Researcher: The target is a DUF3718 domain-containing protein from Ferrimonas.

Target sequence: MKALLLGAIMALGCSTMAVAETRSIVAADDSMETRVCVQAATIPMRRFSKALRHNRLDYKIIGKHLRCNNEAVATFAARYNSDDRVANRLARYSNEEVRTKVKITELASLSGTLVISAN

Starting binder: SAEERRREIRRLARELRRLGVPADIIEAGLYIVDGLRGATAESVANYREEAEFIVSEELTAEEIASLSPEALRTLRRFMREIFALIDEVERRLQ

Predicted starting complex, target first:
């Protein structure tokens, strides 16, 4: 009698359902400034630094001047980016007091749309 | 000697790629070297801060531990040559 297919049928695939932990992100326009704001909220520091260099920007210029959703970019990054190094580095150059102690608990929402605009 | 230093930095960058150093670290260093052409006193200070950040923040301890001794020596020399170039440019600008 041929062996049963028990071993061959056993699914070893643990179906890991990755649940998105961030809300939907939508850029308000296609300007470079808005793209940088989106990146400051969403990508880790090494990639953000590369993106700034690609645009011939640096942390000083944008930390001093760029606003996102009516906040200094450092405060905006502290609110939304899970990599706190982005906000920390930007904060070195902000003319405004940066609320770097803001916890990321507001980013726990798995629904809703965040619209991002440079302003 | 600035041109000799730039040639050495480019040679070290090629060696770092062969040794498996992350490309974005190498690119960050080369971006500084390129930006020092025509630098002002303010931009030189910004480039020094960028170079210090590469050394202190951009490589993780895990990445550093995973590099061979040769890669680490080469990376240290790469960064030393970049700081030396910054120093040379800064002296010229006074």
């Amino acid at each position: 009698m041929k062996a049963l297919l028990l071993g061959a049928i056993m699914a070893l695939g643990c179906s890991t359902m990755a649940v998105a932990e961030t809300r939907s992100i939508v850029a308000a326009d296609d300007s470079m400034e808005t793209r940088v704001c989106v990146q400051a909220a969403t990508i880790p520091m090494r990639r953000f630094s590369k993106a700034l260099r690609h645009n011939r920007l640096d942390y000083k210029i944008i930390g001093k001047h760029l606003r996102c959703n009516n906040e200094a970019v450092a405060t905006f990054a502290a609110r939304y980016n899970s990599d706190d190094r982005v906000a920390n580095r930007l904060a070195r150059y902000s003319n405004e007091e940066v609320r770097t102690k803001v916890k990321i608990t507001e980013l726990a929402s798995l629904s809703g749309t965040l619209v991002i605009s440079a302003n | 000697s600035a041109e000799e230093r730039r040639r050495e930095i480019r040679r070290l960058a090629r060696e770092l790629r062969r040794l498996g150093v992350p490309a974005d670290i190498i690119e960050a260093g080369l971006y500084i070297v390129d930006g020092l052409r025509g630098a002002t006193a303010e931009s030189v200070a910004n480039y020094r801060e960028e170079a210090e950040f590469i050394v202190s923040e951009e490589l993780t301890a895990e990445e550093i531990a995973s590099l061979s001794p040769e890669a680490l020596r080469t990376l240290r020399r790469f960064m030393r040559e970049i700081f030396a170039l910054i120093d040379e440019v800064e002296r010229r600008l006074q």

Modeller: Every structure and change in binding here is predicted, not measured.

Researcher: Could E42S/E52F/E58G cost the binder some of its grip?

Modeller: Yes, the predicted grip loosens, and no reliable pose emerges. Binder E42 and E52 have no lasting contacts, but E58 touches target R46 and pairs with target R89. Losing that acid is a plausible cause, though it doesn't change alone.

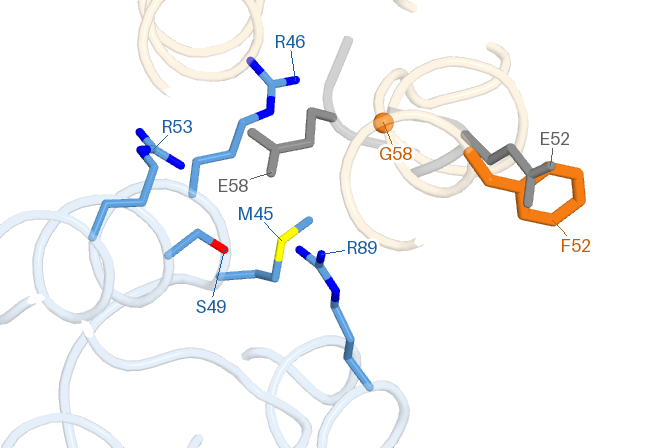
E58G and E52F near target R46 and R89, with old side chains gray, new ones orange and target residues blue. Here and below, any dashes link polar atoms that lie close in one sampled model; the description keeps to bonds found in a majority of the models.

Researcher: Would one anticipate E42A/E57L binding less well than the parent?

Modeller: Yes, weaker binding is anticipated, with an uncertain pose. Binder E57 only grazes target M45, so contacts explain little. Removing two acids may suit this arginine-rich site poorly.

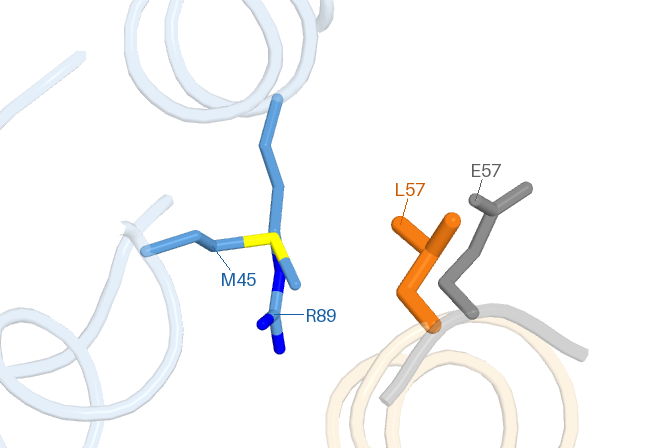
E57L beside target M45 and R89.

Researcher: Real talk, is D24L/N46A/F53R bad news for binding?

Modeller: Yes, predicted binding suffers badly, and the pose is unresolved. The binder gives up D24's salt bridge to target R46, and an arginine replaces the ring lying against target M45 and R89, possibly repelling the latter.

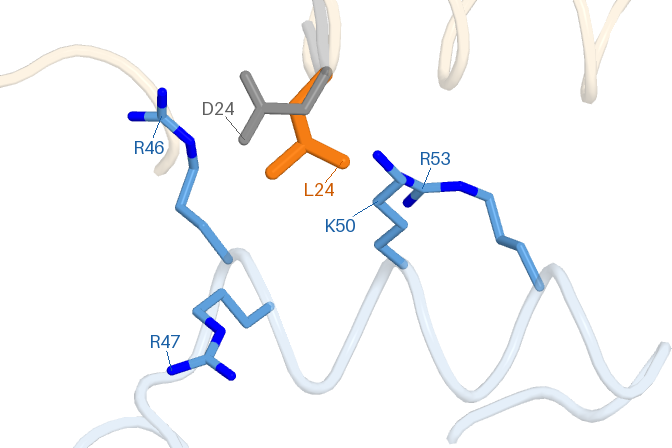
D24L laid onto the parent's pose, near target R46 and R53.

Researcher: I hope you don't mind my asking, but does N46D/E49P reduce the binder's hold?

Modeller: No, the modelled hold becomes much firmer. In helix 3, binder N46 only brushes the target, whereas D46 rests against target K60 and Y93. P49 trades a hydrogen bond to target Y93 for packing on R92. Binder D24 and Y31 gain hydrogen bonds to target R53 and R56 respectively, though binder E27 loses its salt bridge to target K50. The two mutations share the credit, and this variant becomes the parent.

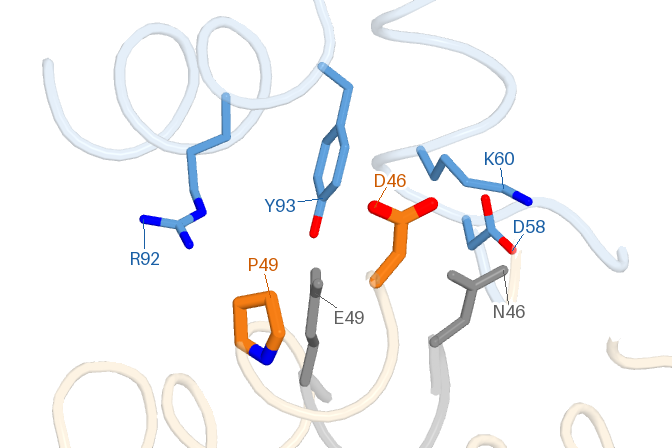
N46D and E49P with target K60, R92 and Y93.

Researcher: Could F53L loosen the grip?

Modeller: No, the predicted grip tightens, and F53L is carried forward. The phenylalanine touches target R89 and R92, the leucine only R89. The smaller side chain may fit more comfortably, but contacts alone don't explain the gain.

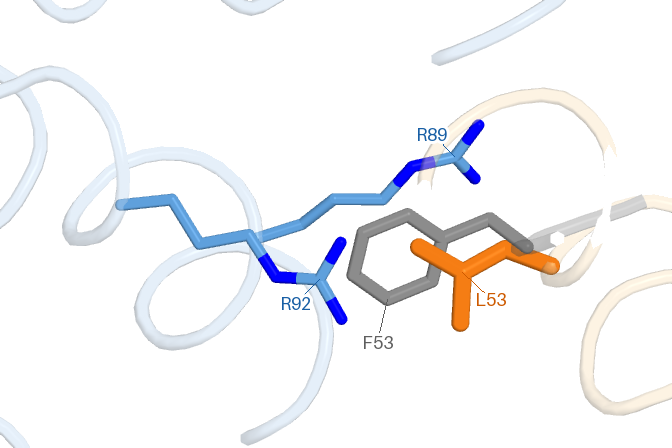
F53L beside target R89 and R92.

Researcher: Would one anticipate weaker binding from R11E/P49W/A84R?

Modeller: Yes, weaker binding is anticipated. Tryptophan extends the proline's contact with target R92 to R89 and Y93, while binder positions 11 and 84 make no lasting contact. However, binder Y31 lets go of target R56 and L57, which may outweigh the added packing.

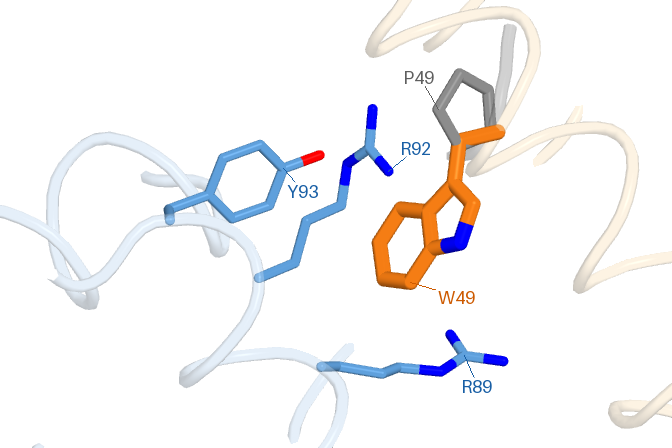
P49W against target R89, R92 and Y93.

Researcher: Is A23E/G38D/P49W bad news?

Modeller: Yes, predicted binding suffers severely. W49 covers the same three target residues, and neither new acid finds a steady partner. Binder Y31 again loses hydrogen bonds to the target's R56–L57 loop.

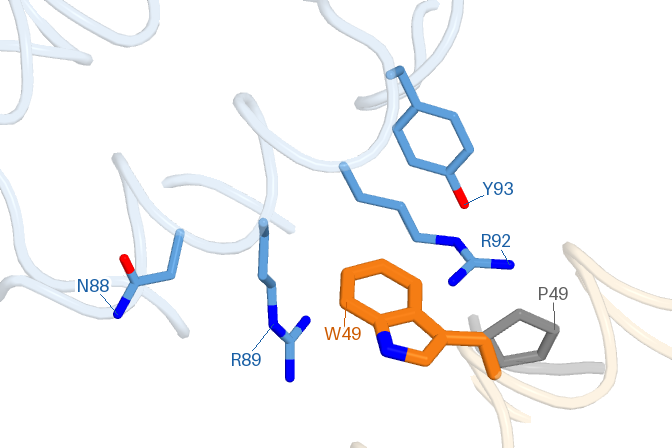
P49W with target N88, R89, R92 and Y93.

Researcher: May I ask whether E63Q reduces the hold?

Modeller: Yes, the computed hold is greatly reduced, leaving no trustworthy pose. Binder E63, in helix 4, forms a salt bridge with target R46. Glutamine is similar in size but neutral, so the charge appears to be what matters.

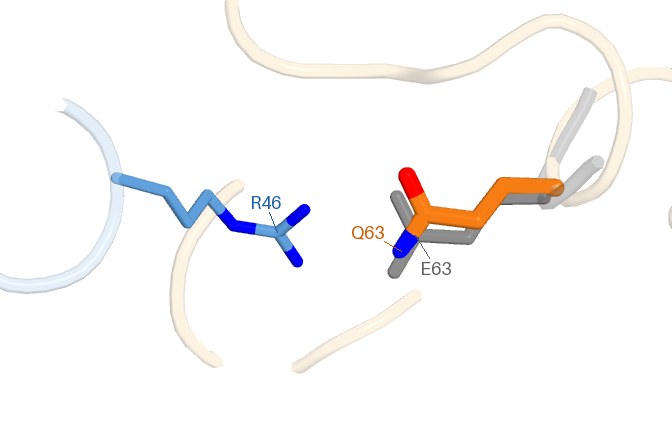
E63Q laid onto the parent's pose, beside target R46.

Researcher: Could A23E/P49W cost some grip?

Modeller: Yes, the predicted grip loosens. W49 packs broadly and E23 has no steady partner, while binder Y31 again slips off the target loop. The loss is milder than with G38D included, suggesting that mutation does harm of its own.

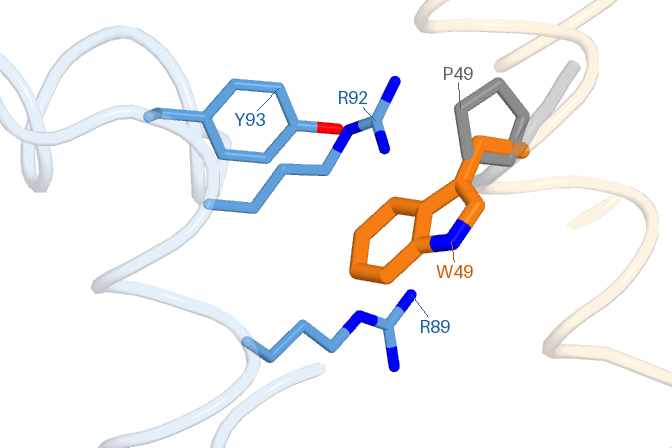
P49W near target R89, R92 and Y93.

Researcher: Would one anticipate Y31D/E58G binding less well?

Modeller: Yes, weaker binding is anticipated, in a different pose. Binder Y31 no longer lies along target R53, R56 and L57; D31 instead pairs with target R46, R53 and R89. G58 keeps none of the glutamate's contacts, making a backbone hydrogen bond to target R92. The new salt bridges apparently don't repay what is lost.

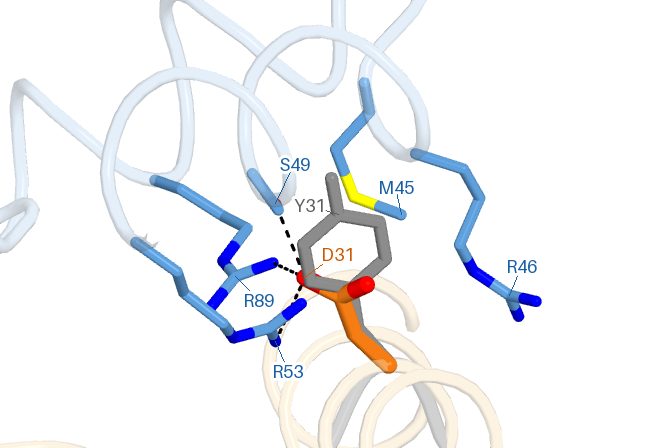
Y31D, with the old binder laid onto the new pose, near target R46, R53 and R89.

Researcher: Real talk, is L53S bad news?

Modeller: No, the prediction is neutral news, and the parent keeps its leucine. Serine exchanges packing on target R89 for a hydrogen bond to R92, while binder E57 picks up a salt bridge to R89, perhaps compensating.

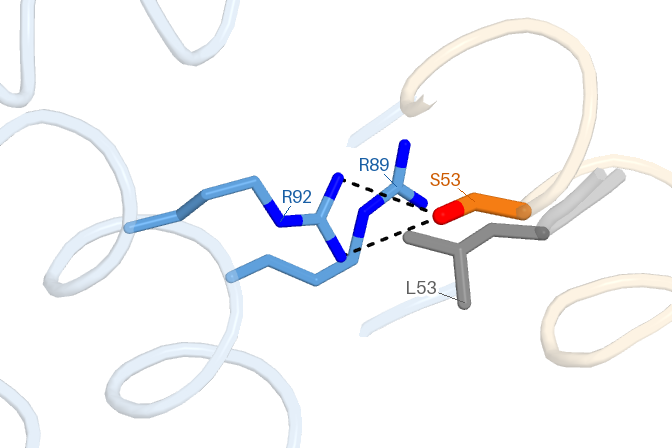
L53S beside target R89 and R92.

Researcher: If you don't mind my asking, does D24W reduce the hold?

Modeller: Yes, the modelled hold drops sharply, with no dependable pose. Binder D24, in helix 2, pairs with target R46 and hydrogen-bonds through its backbone to R53. Tryptophan removes the charge and may crowd that spot.

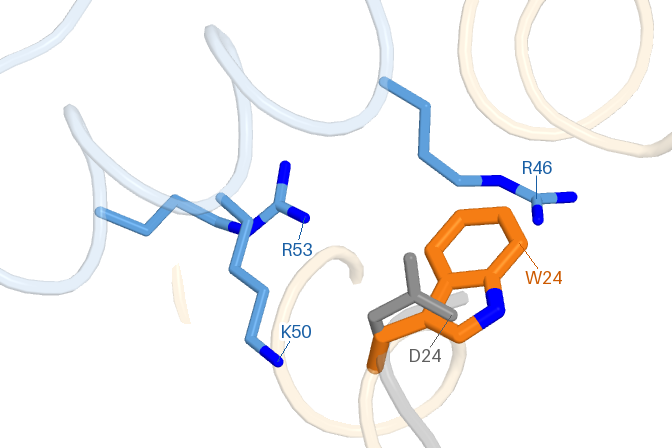
D24W near target R46, K50 and R53.

Researcher: Could E58S/L59M weaken the grip?

Modeller: Yes, the predicted grip loosens greatly, and the pose is unclear. Binder E58 hydrogen-bonds to target S49 and forms a salt bridge with R89, which the short, neutral serine cannot make. Binder L59 only skims target R46, but its replacement may also contribute.

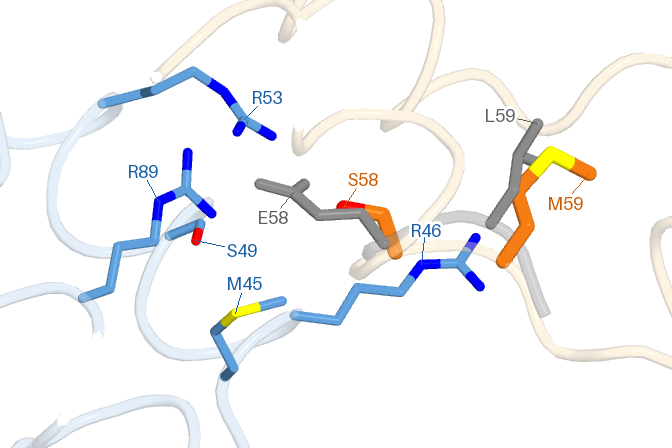
E58S and L59M near target R46, S49 and R89.

Researcher: Would one anticipate poorer binding from L59E?

Modeller: Yes, far weaker binding is anticipated, without a settled pose. The leucine's faint contact with target R46 doesn't explain that. It may instead brace the binder's loop between E58 and E63, a job ill-suited to a charged side chain.

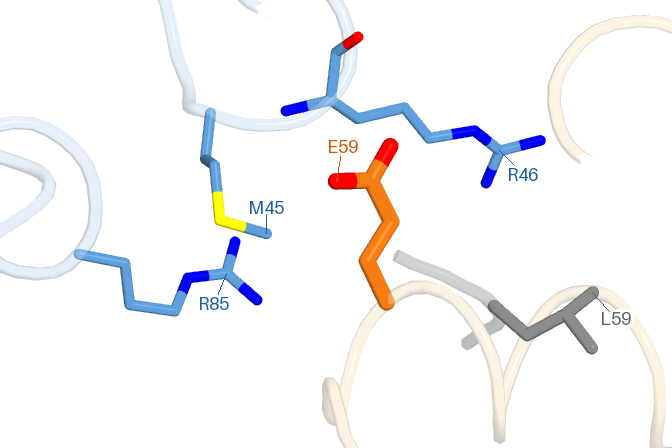
L59E laid onto the parent's pose, near target M45, R46 and R85.

Researcher: Is R11E/P49W/F83N bad news for binding?

Modeller: No, good news: predicted binding rises, and this variant becomes the parent. W49 spreads over target R89, R92 and Y93, and this time binder Y31 keeps its loop contacts. Binder positions 11 and 83 have no steady target contact before or after. The weaker R11E/P49W/A84R differs only at 83 and 84, so the tryptophan's value seems to depend on indirect effects from the rest of the binder.

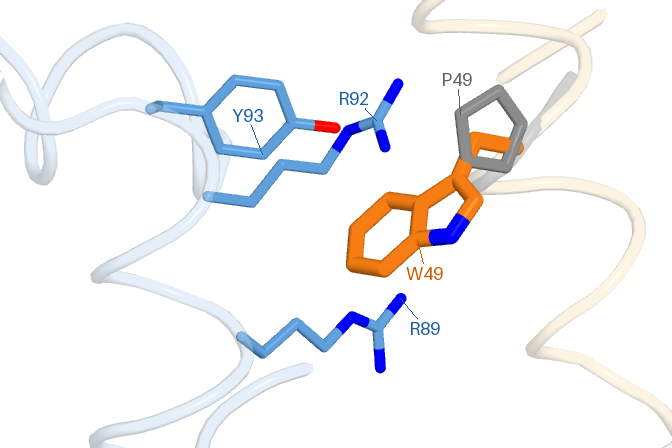
P49W alongside target R89, R92 and Y93.

Researcher: Might I ask whether E50R/E57Y reduces the hold?

Modeller: Yes, the computed hold is much reduced, and no convincing pose remains. Binder E50 pairs with target R89 and hydrogen-bonds to Y93, so arginine there probably turns attraction into repulsion. Tyrosine also removes an acid and adds bulk where binder E57 meets target M45 and R85.

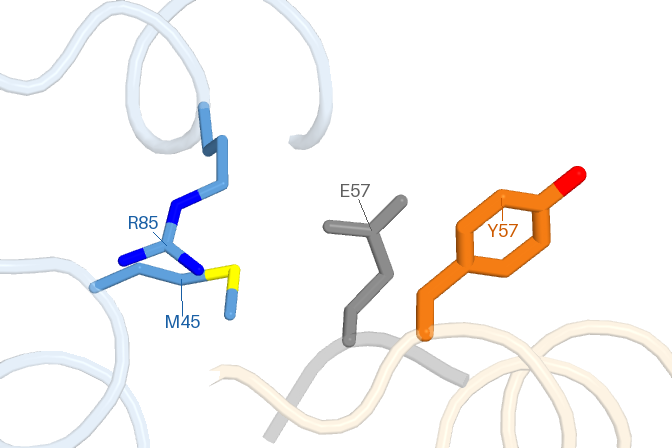
E57Y laid onto the parent's pose, beside target M45 and R85.

Researcher: Could E27N/E58A cost some grip?

Modeller: Yes, the predicted grip loosens drastically, with the pose in doubt. Binder E27 just brushes target R53, so the likelier cause is alanine's inability to make E58's bonds to target S49 and R89.

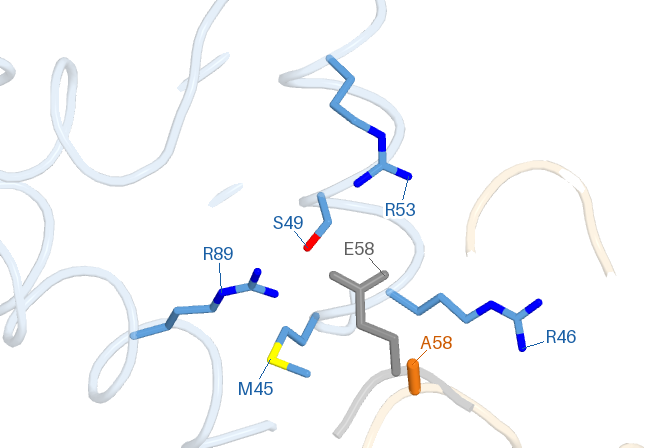
E58A near target R46, S49 and R89.

Researcher: Would one anticipate W49E binding less well than the parent?

Modeller: Yes, much weaker binding is anticipated. Glutamate touches and hydrogen-bonds to target Y93 but gives up the packing on R89 and R92, and binder Y31 loses its hydrogen bonds to the target loop. In this parent, a broad ring against the arginines seems worth more than another acid.

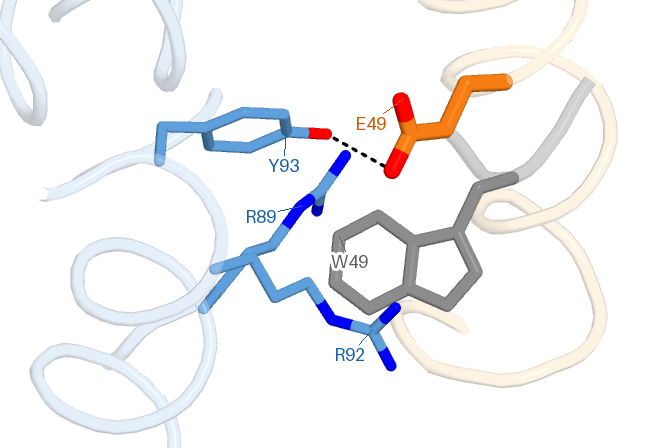
W49E with target R89, R92 and Y93.

Researcher: Real talk, is D46N/E58G/L59F bad news?

Modeller: Yes, predicted binding suffers heavily, and the pose is unreliable. Neutral asparagine cannot make binder D46's salt bridges to target K60 and R92, glycine removes E58's bridge to target R89, and the loop leucine changes too. Any of these could contribute.

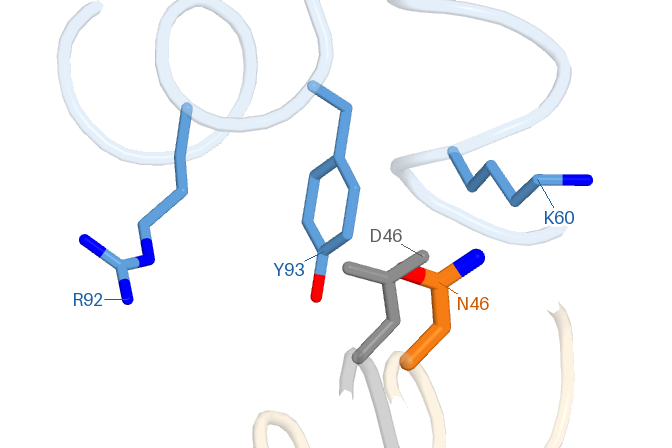
D46N near target K60, R92 and Y93.

Researcher: Which design is best overall?

Modeller: The one carrying R11E/N46D/E49W/F53L/F83N relative to the start. It has a confident modelled interface and is predicted to bind far better than the starting binder.

Its sequence: SAEERRREIRELARELRRLGVPADIIEAGLYIVDGLRGATAESVADYRWEAELIVSEELTAEEIASLSPEALRTLRRFMREINALIDEVERRLQ

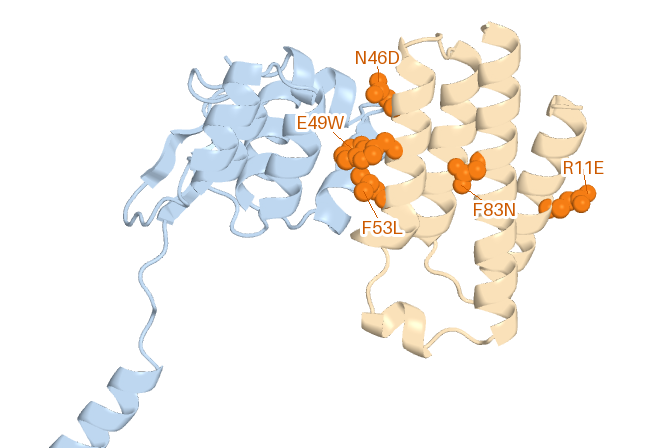
The whole final complex, with the target pale blue, the binder pale orange and side chains that differ from the start as orange spheres.

Researcher: What does this target want from a binder?

Modeller: The predictions favor well-placed acids against its basic face. Binder D24 and E63 pair with target R46, each supported by a single mutation. Binder E50 and E58 meet target R89, and binder D46 meets target K60 and R92, though these three change only in combination.

They also favor packing among the charges: binder I25 on target R46, Y31 along the target's R56–L57 loop, E57 against target M45, and W49 across target R89, R92 and Y93, provided Y31 stays seated. At binder position 53, leucine is preferred to phenylalanine, and serine does about as well as leucine.

They disfavor neutralizing the paired acids, adding arginine opposite target R89, or assuming that any extra acid helps, as glutamates replacing binder W49 and L59 show.